Student: The target is a C40 family peptidase from Acidobacteriota: MIELYKRFLGLPYTWGGTSSFGYDCSGFTQMLVRRGGVQMPRDAQPQADWEGQQKVEKSGLQSGDLLYFGASAKKITHTGFYIGNGEFIHSTTSDMPVIQISRLDDEKWTKLLVGCRRWKR

The starting nanobody, numbered sequentially along its chain, is: QVQLVESGGGLVQAGGSLRLSCAASRSLSSFIFMGWYRQAPGKQRELVADIILGTLIFYADSVKGRFTIARDNAKNTAYLQMNSLKPEDTAVYYCNALLLTPYGEELWGQGTQVTVSS

A model of the two together, with the target as the first chain:
Amino acid sequence: MIELYKRFLGLPYTWGGTSSFGYDCSGFTQMLVRRGGVQMPRDAQPQADWEGQQKVEKSGLQSGDLLYFGASAKKITHTGFYIGNGEFIHSTTSDMPVIQISRLDDEKWTKLLVGCRRWKR
Amino acid sequence: QVQLVESGGGLVQAGGSLRLSCAASRSLSSFIFMGWYRQAPGKQRELVADIILGTLIFYADSVKGRFTIARDNAKNTAYLQMNSLKPEDTAVYYCNALLLTPYGEELWGQGTQVTVSS
Repeated sequence: MIELYKRFLGLPYTWGGTSSFGYDCSGFTQMLVRRGGVQMPRDAQPQADWEGQQKVEKSGLQSGDLLYFGASAKKITHTGFYIGNGEFIHSTTSDMPVIQISRLDDEKWTKLLVGCRRWKR
Repeated sequence: QVQLVESGGGLVQAGGSLRLSCAASRSLSSFIFMGWYRQAPGKQRELVADIILGTLIFYADSVKGRFTIARDNAKNTAYLQMNSLKPEDTAVYYCNALLLTPYGEELWGQGTQVTVSS
């Protein structure tokens, strides 16, 4: 089924992928931060734990900060790139791997937010 | 179909200036990032300057203070102002962008040659 969706829509989804058309959540944020001259770890949990990012409070979010979602700070399952005004861009895995913009004040994302980080830039 | 069209390359003496243009067929707000790579003969392609989500600007260390990326939203055009050019800046310069769509189509211009003579 996943292969059929990828072929039909022309976009691959692969865990660990870094292609321009098939990023998972942490591959997408890694790619964006790399465009800012910084190389982060590939996976979301190592990214959130990485010393190249400082912790920031939700109230202090700025465009370019990274959001980490999960059951706890030690069980991160999703990440996104904050773009201001309560919005973030991410490559979601909920249905198909698609790039989309979501609101941080949507209750499903508010409940899952476990960390905010700012990479050195 | 979205296209990027580069212009402004050419031959210039060291110390001189050039301005590269990248005209897009859509509003610049349609791009997650838009920026410039270059590739010199025998070298790997390198990121030179980038604007991410219209707000985050990056420059490679080799061009900081000499190159400036700018935008003209009314003309859907990004610019790379290159000052104090050196022979080491000789390369093909490519405009590159990622569409803000569910599928994230990555776009490349065909490249424009910049040659800096000593």

Tutor: All the structures and outcomes here are computed predictions, untested by experiment.

Student: What does D50N+Y103R do to the nanobody?

Tutor: D50 in CDR2 forms a salt bridge with target R35, while Y103 in CDR3 grazes target L9, F21, V98 and I99. Predicted affinity rises, making this mutant the incumbent, the design we build on. The binder shifts: N50 hydrogen-bonds to the backbone of target R35, binder E106 takes over the salt bridge, and R103 only brushes target F21. Holding the arginine by both backbone and charge may help, though neither mutation is tested alone.

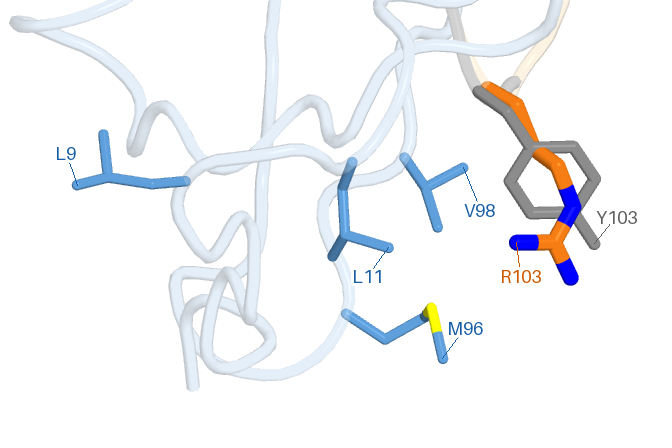
Y103R near target L9, L11, M96 and V98, with the old side chain gray, the new one orange and target residues blue. Only one of the repeated predictions is pictured each time, with dashes for its possible hydrogen bonds; the text counts only contacts that most of the models share.

Student: How about N50L+P102N?

Tutor: N50 has that backbone bond, and P102 in CDR3 pairs backbone to backbone with target I99. Binding is predicted to weaken sharply. L50 rests against target R35, but its side chain cannot hydrogen-bond, and N102 only skims target P97, V98 and I99. Losing both bonds probably hurts.

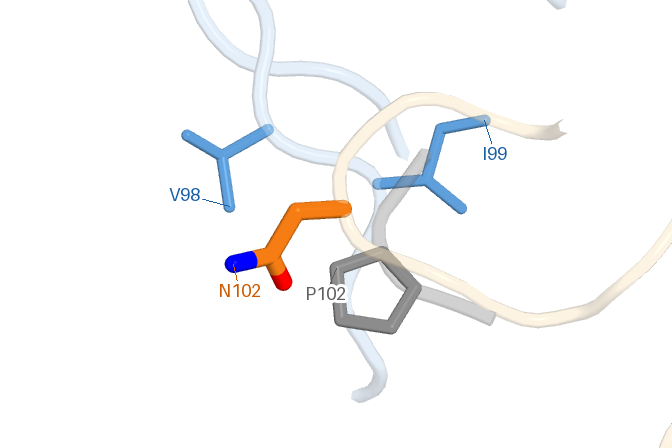
P102N beside target V98 and I99.

Student: And L53M+F58L, in CDR2?

Tutor: L53 lies against target F81 and I83, and F58 against target G36. Predicted affinity hardly moves, so the incumbent stays. M53 keeps only target I83, while L58 adds target W119 and R121. The gains and losses may cancel.

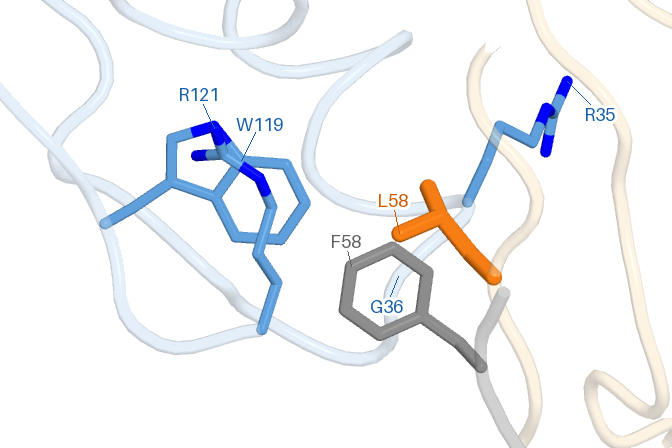
F58L with target R35, G36, W119 and R121.

Student: What about L53I alone, at that contact with target F81 and I83?

Tutor: It is predicted to strengthen binding and joins the incumbent. I53 keeps both partners and adds target S63, while neighbouring binder I52 reaches target F81. Isoleucine branches closer to the backbone than leucine, which may fit these hydrophobic strand residues better.

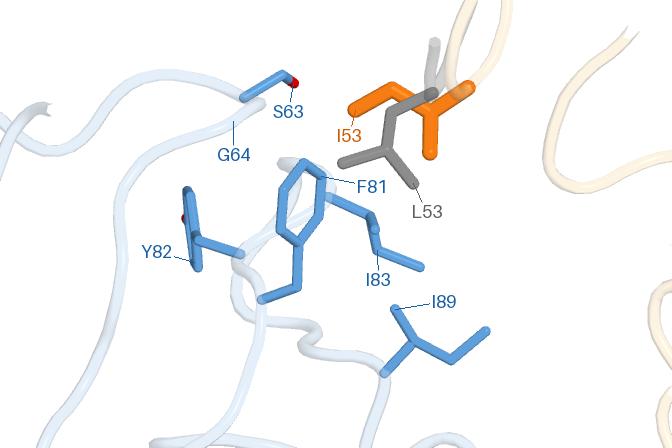
L53I among target S63, F81, I83 and I89.

Student: What happens with I52L+E106D?

Tutor: I52 touches target R35 and F81, and E106 in CDR3 supplies the salt bridge. Predicted affinity falls. L52 trades target F81 for G36, while the shorter D106 still pairs with target R35. The lost aromatic contact or a less favorable bridge geometry could be responsible.

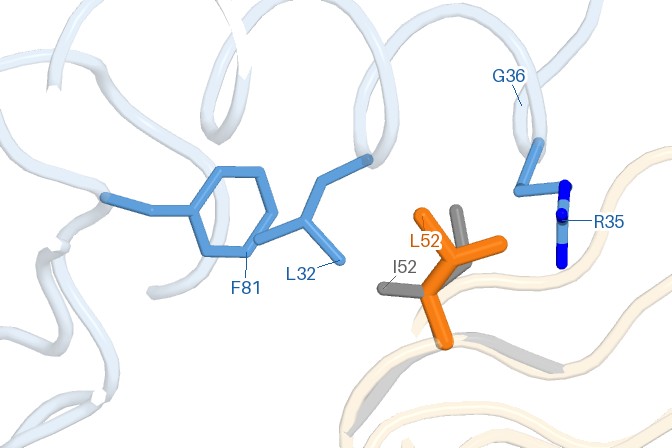
I52L near target L32, R35, G36 and F81, with the old binder overlaid on the new pose.

Student: What does L56G do?

Tutor: L56 in CDR2 lightly brushes target S63, G64, F81, W119 and R121. The mutation is predicted to weaken binding. Glycine makes no lasting contact, the pose moves, and binder I53 loses target S63 and F81. The leucine may brace the loop, which glycine would leave more flexible.

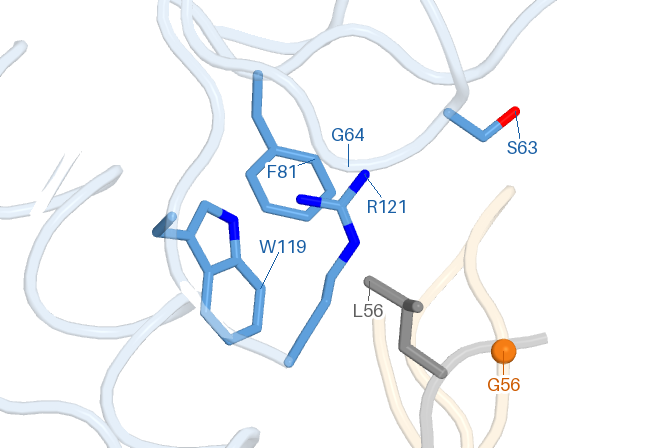
L56G facing target S63, G64, F81, W119 and R121.

Student: How does F33N+P102S fare?

Tutor: F33 in CDR1 covers M31, L32 and R35 on a target helix, and P102 bonds to target I99. Predicted affinity falls steeply. S102 preserves the backbone bond, whereas N33 replaces the broad packing with a hydrogen bond to target R35. Uncovering the helix's hydrophobic face seems the likelier cause, though the mutations come together.

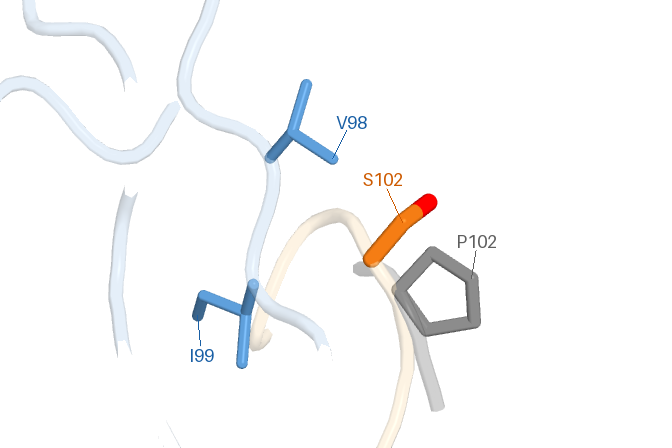
P102S next to target V98 and I99.

Student: And L107M?

Tutor: L107 in CDR3 has no persistent contact with the target. Predicted affinity is essentially unchanged, and the incumbent keeps leucine. Methionine finds no partner either, presumably because this position lies outside the interface.

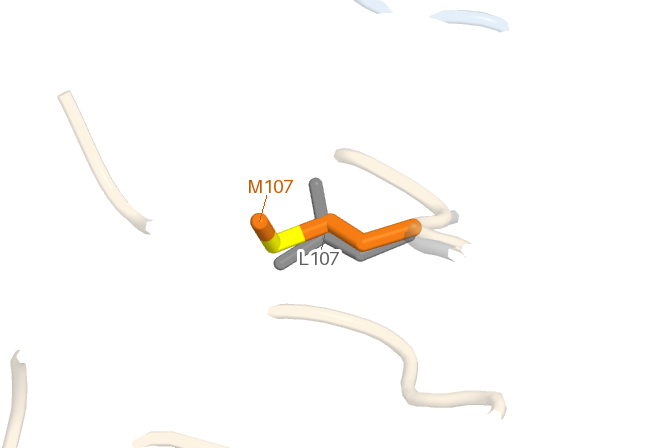
L107M with the old binder overlaid on the new pose and no target residue close enough to draw.

Student: What comes of I32V+L100Q?

Tutor: I32 in CDR1 meets target L32, I89 and I99, and L100 in CDR3 meets target I101. Predicted binding is much weaker. V32 loses target I99, and Q100 lies against target I89 and I101. A shortened hydrophobic side chain and a polar amide probably suit this greasy patch poorly.

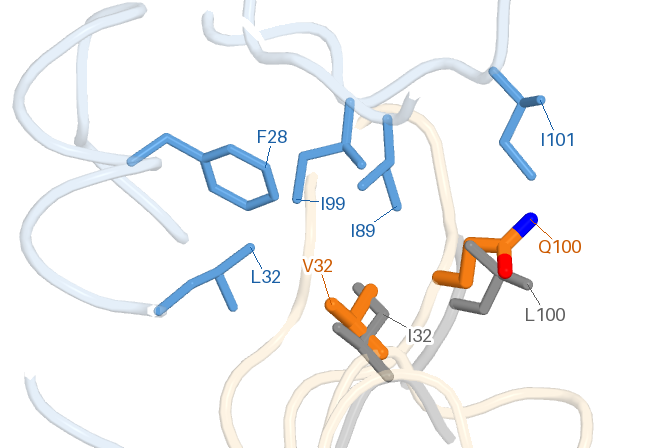
I32V+L100Q among target F28, L32, I89, I99 and I101.

Student: What about N50A+F58Y?

Tutor: N50 holds the backbone of target R35, and F58 lies over target G36 and G37. There is a large fall in predicted affinity. A50 loses contact, Y58 keeps only target G36, and binder F33 comes away from target M31 and L32. As with the mutant containing N50L, the missing hydrogen bond is a plausible contributor.

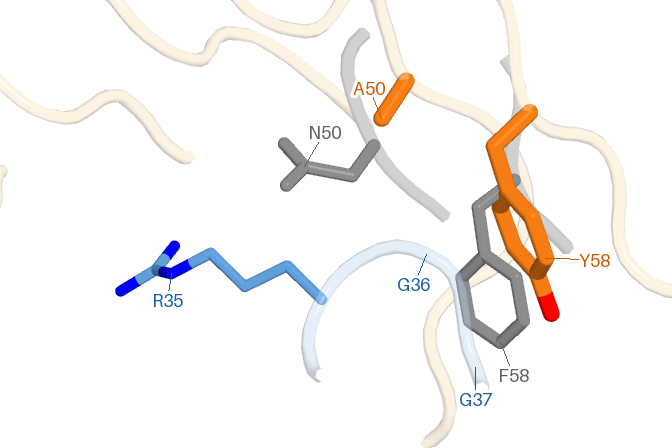
N50A+F58Y around target R35, G36 and G37.

Student: How does T101I turn out?

Tutor: T101 in CDR3 just grazes target I99. Predicted affinity falls. The binder repositions, with its I101 reaching target F8 and its L56 reaching target F81. These added contacts do not explain the decline.

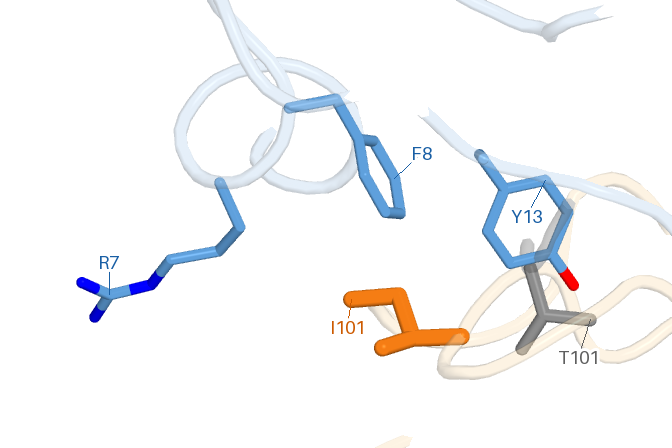
T101I near target R7, F8 and Y13, with the old binder superimposed on the new pose.

Student: And L56S+G104D?

Tutor: L56 sits loosely by target S63, W119 and their neighbours, and G104 in CDR3 skims target I99. This mutant is predicted to weaken binding greatly. S56 hydrogen-bonds to target S63 and G64, and D104 brushes target L11 and F21, but binder I32 and F33 both lose target L32. The new bonds may not repay lost packing and a charge placed near hydrophobic residues.

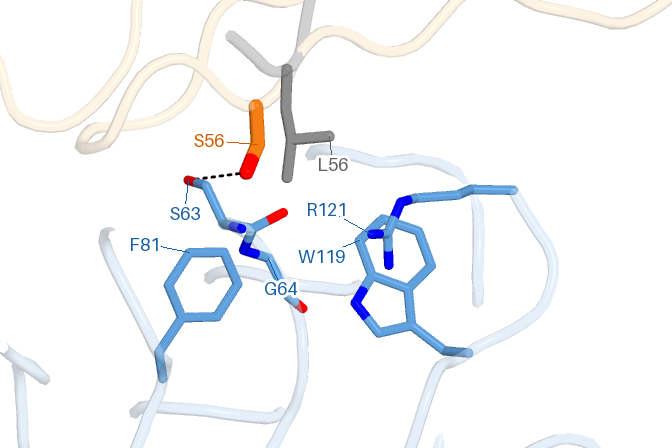
L56S with target S63, G64, F81, W119 and R121.

Student: What does T55D+L98M do?

Tutor: T55 in CDR2 scarcely reaches target S63, and L98 in CDR3 rests on target M31. Predicted affinity rises, and both mutations enter the incumbent. M98 spans target Y23 and M31, while D55 has no stable partner. Binder G54 gains a backbone hydrogen bond to target S63, binder I32 trades target L32 for F28, and binder I53 trades target S63 and F81 for I89. Methionine's flexible reach may help, but so may the resettled CDR2.

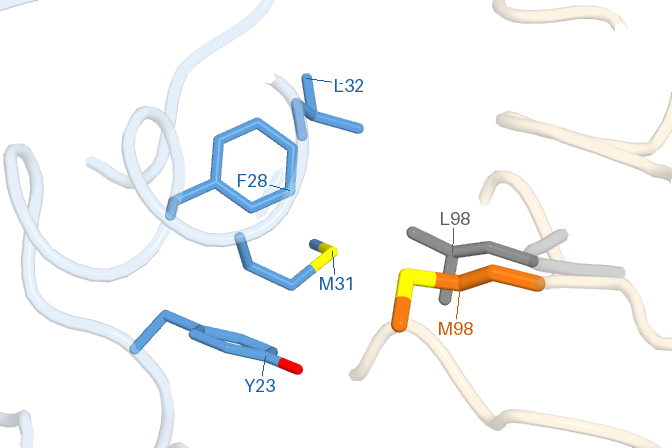
L98M beside target Y23, F28, M31 and L32.

Student: How about I53R+L56Q?

Tutor: I53 now sits on target I83 and I89, and L56 on target W119 and R121. Predicted affinity drops sharply. Q56 hydrogen-bonds to target S63 and R121, but R53 makes only glancing contact with target F81, I83 and I101. That nonpolar surface probably accommodates a charged side chain badly.

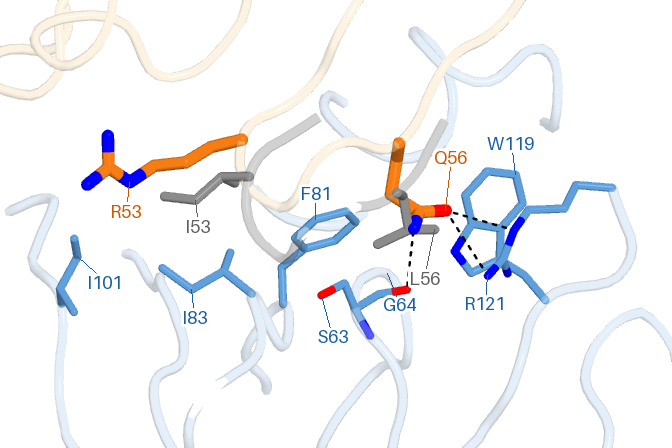
I53R+L56Q among target S63, F81, I83, I101, W119 and R121.

Student: And I32L+F33L, in CDR1?

Tutor: I32 contacts target F28, I89 and I99, and F33 covers target M31, L32 and R35. The pair is predicted to weaken binding. Binder L32 retains only target F28, and L33 only target R35. Both remain hydrophobic, so shape and size appear to matter too.

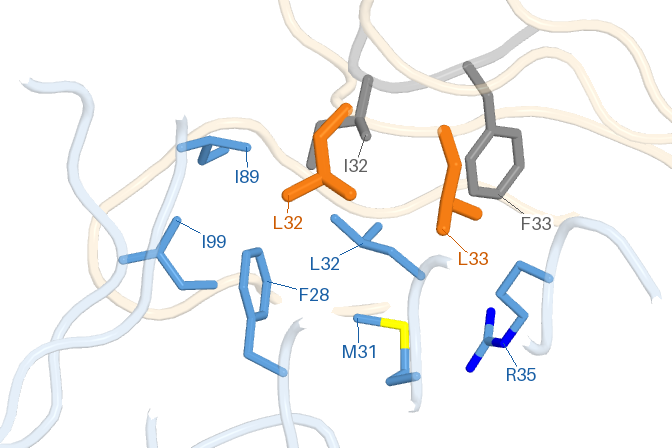
I32L+F33L with target F28, M31, L32, R35, I89 and I99.

Student: What happens with G54T, where the backbone bonds to target S63?

Tutor: Predicted affinity falls. The pose shifts and T54 loses touch with the target. Glycine may permit a backbone shape that the branched threonine cannot easily adopt.

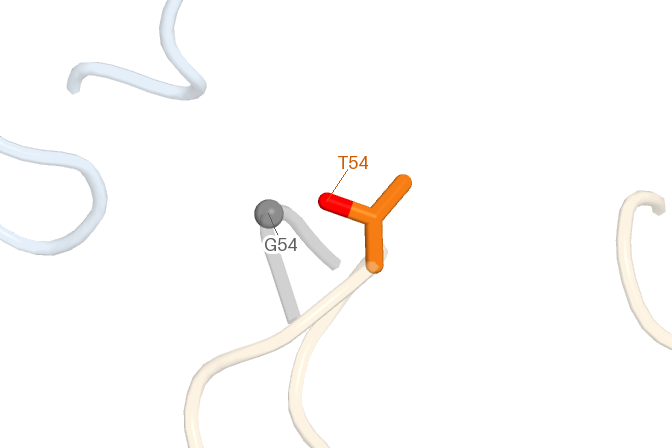
G54T with the old binder laid over the new pose and no target residue near enough to show.

Student: What about F33L+G104F?

Tutor: F33 covers the target helix, and G104 lightly touches target I99. Binding is predicted to weaken. L33 again keeps only target R35. F104 settles against target Y23 and I99, but binder I32 and P102 lose their hold on that isoleucine. The new ring may displace useful contacts, adding to the thinner packing on the helix.

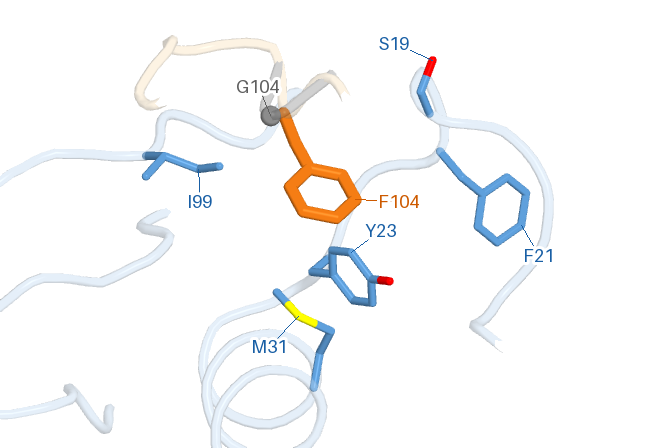
G104F near target F21, Y23, M31 and I99, with the old binder overlaid on the new pose.

Student: And P102Q by itself?

Tutor: P102 leans on target V98 and bonds to the backbone of target I99. Predicted affinity stays about level, so the incumbent keeps proline. Q102 preserves both interactions, suggesting that backbone placement matters more here than the proline ring.

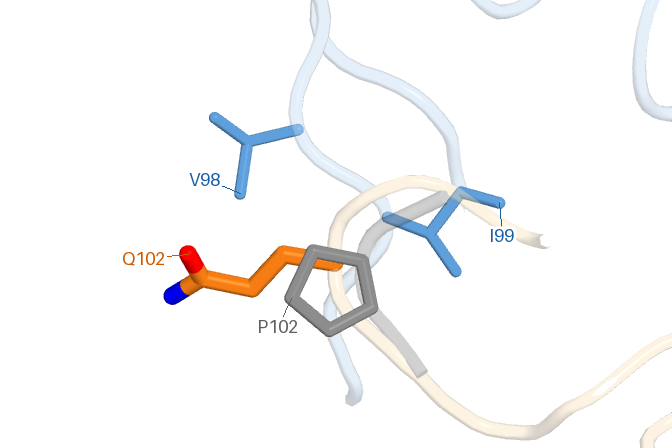
P102Q alongside target V98 and I99.

Student: How does L56H+R103F fare?

Tutor: L56 rests on target W119 and R121, while R103 grazes target I99. Predicted affinity falls. In a shifted pose, H56 hydrogen-bonds to the backbone of target S63 and G64 and touches target F81. F103 meets target F8 and F21, with a backbone bond to target S19. Giving up leucine's contacts may outweigh these gains, but the cause is unclear.

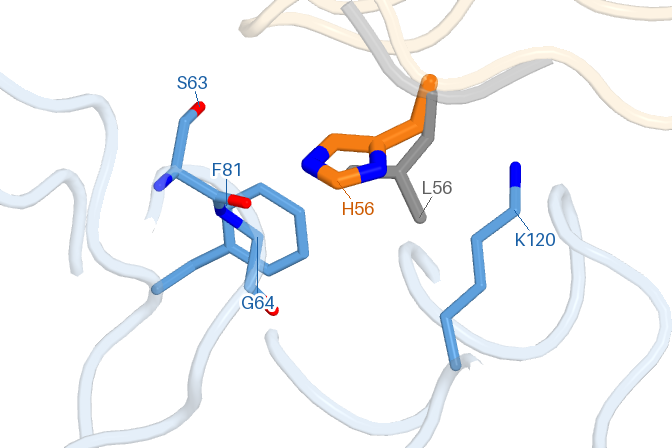
L56H near target S63, G64, F81 and K120, with the old binder superimposed on the new pose.

Student: Which design comes out best overall?

Tutor: The incumbent carrying D50N+L53I+T55D+L98M+Y103R. Its predicted affinity is far above the starting design's, and its interface is modelled with confidence. Its sequence is: QVQLVESGGGLVQAGGSLRLSCAASRSLSSFIFMGWYRQAPGKQRELVANIIIGDLIFYADSVKGRFTIARDNAKNTAYLQMNSLKPEDTAVYYCNAMLLTPRGEELWGQGTQVTVSS

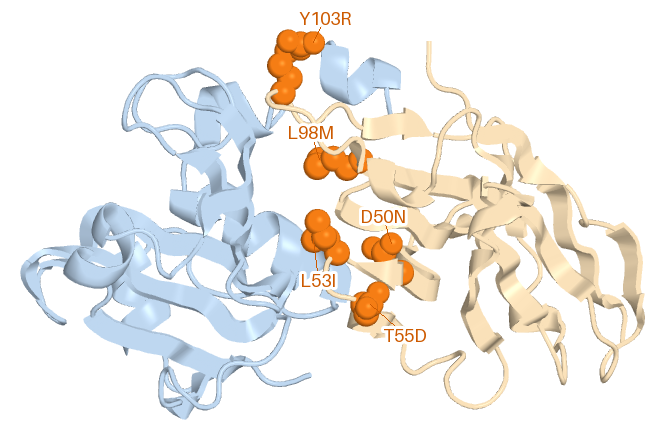
The whole final complex, with the target pale blue, the binder pale orange and side chains that differ from the start as orange spheres.

Student: So what does this target want from a binder?

Tutor: The predictions favor closely fitted hydrophobic side chains across its helix and neighbouring strands. That means aromatic F33 over target M31, L32 and R35, branched I32 against target F28, I89 and I99, and I52 and I53 against target F81, I83 and I89. Binder M98 and L100 extend this packing to target Y23 and I101, while L56 and F58 cover the area around target W119, R121 and G36.

They also favor specific polar anchors: an amide at binder position 50 and an acid at 106 for target R35, glycine at 54 for the bond to target S63, and a backbone at 102 placed to pair with target I99.

They disfavor polar or charged residues on the hydrophobic patch, smaller side chains at binder positions 32 and 33, and new peripheral contacts that cost existing packing. Many of these preferences come from paired mutations, so the share of each position remains an inference.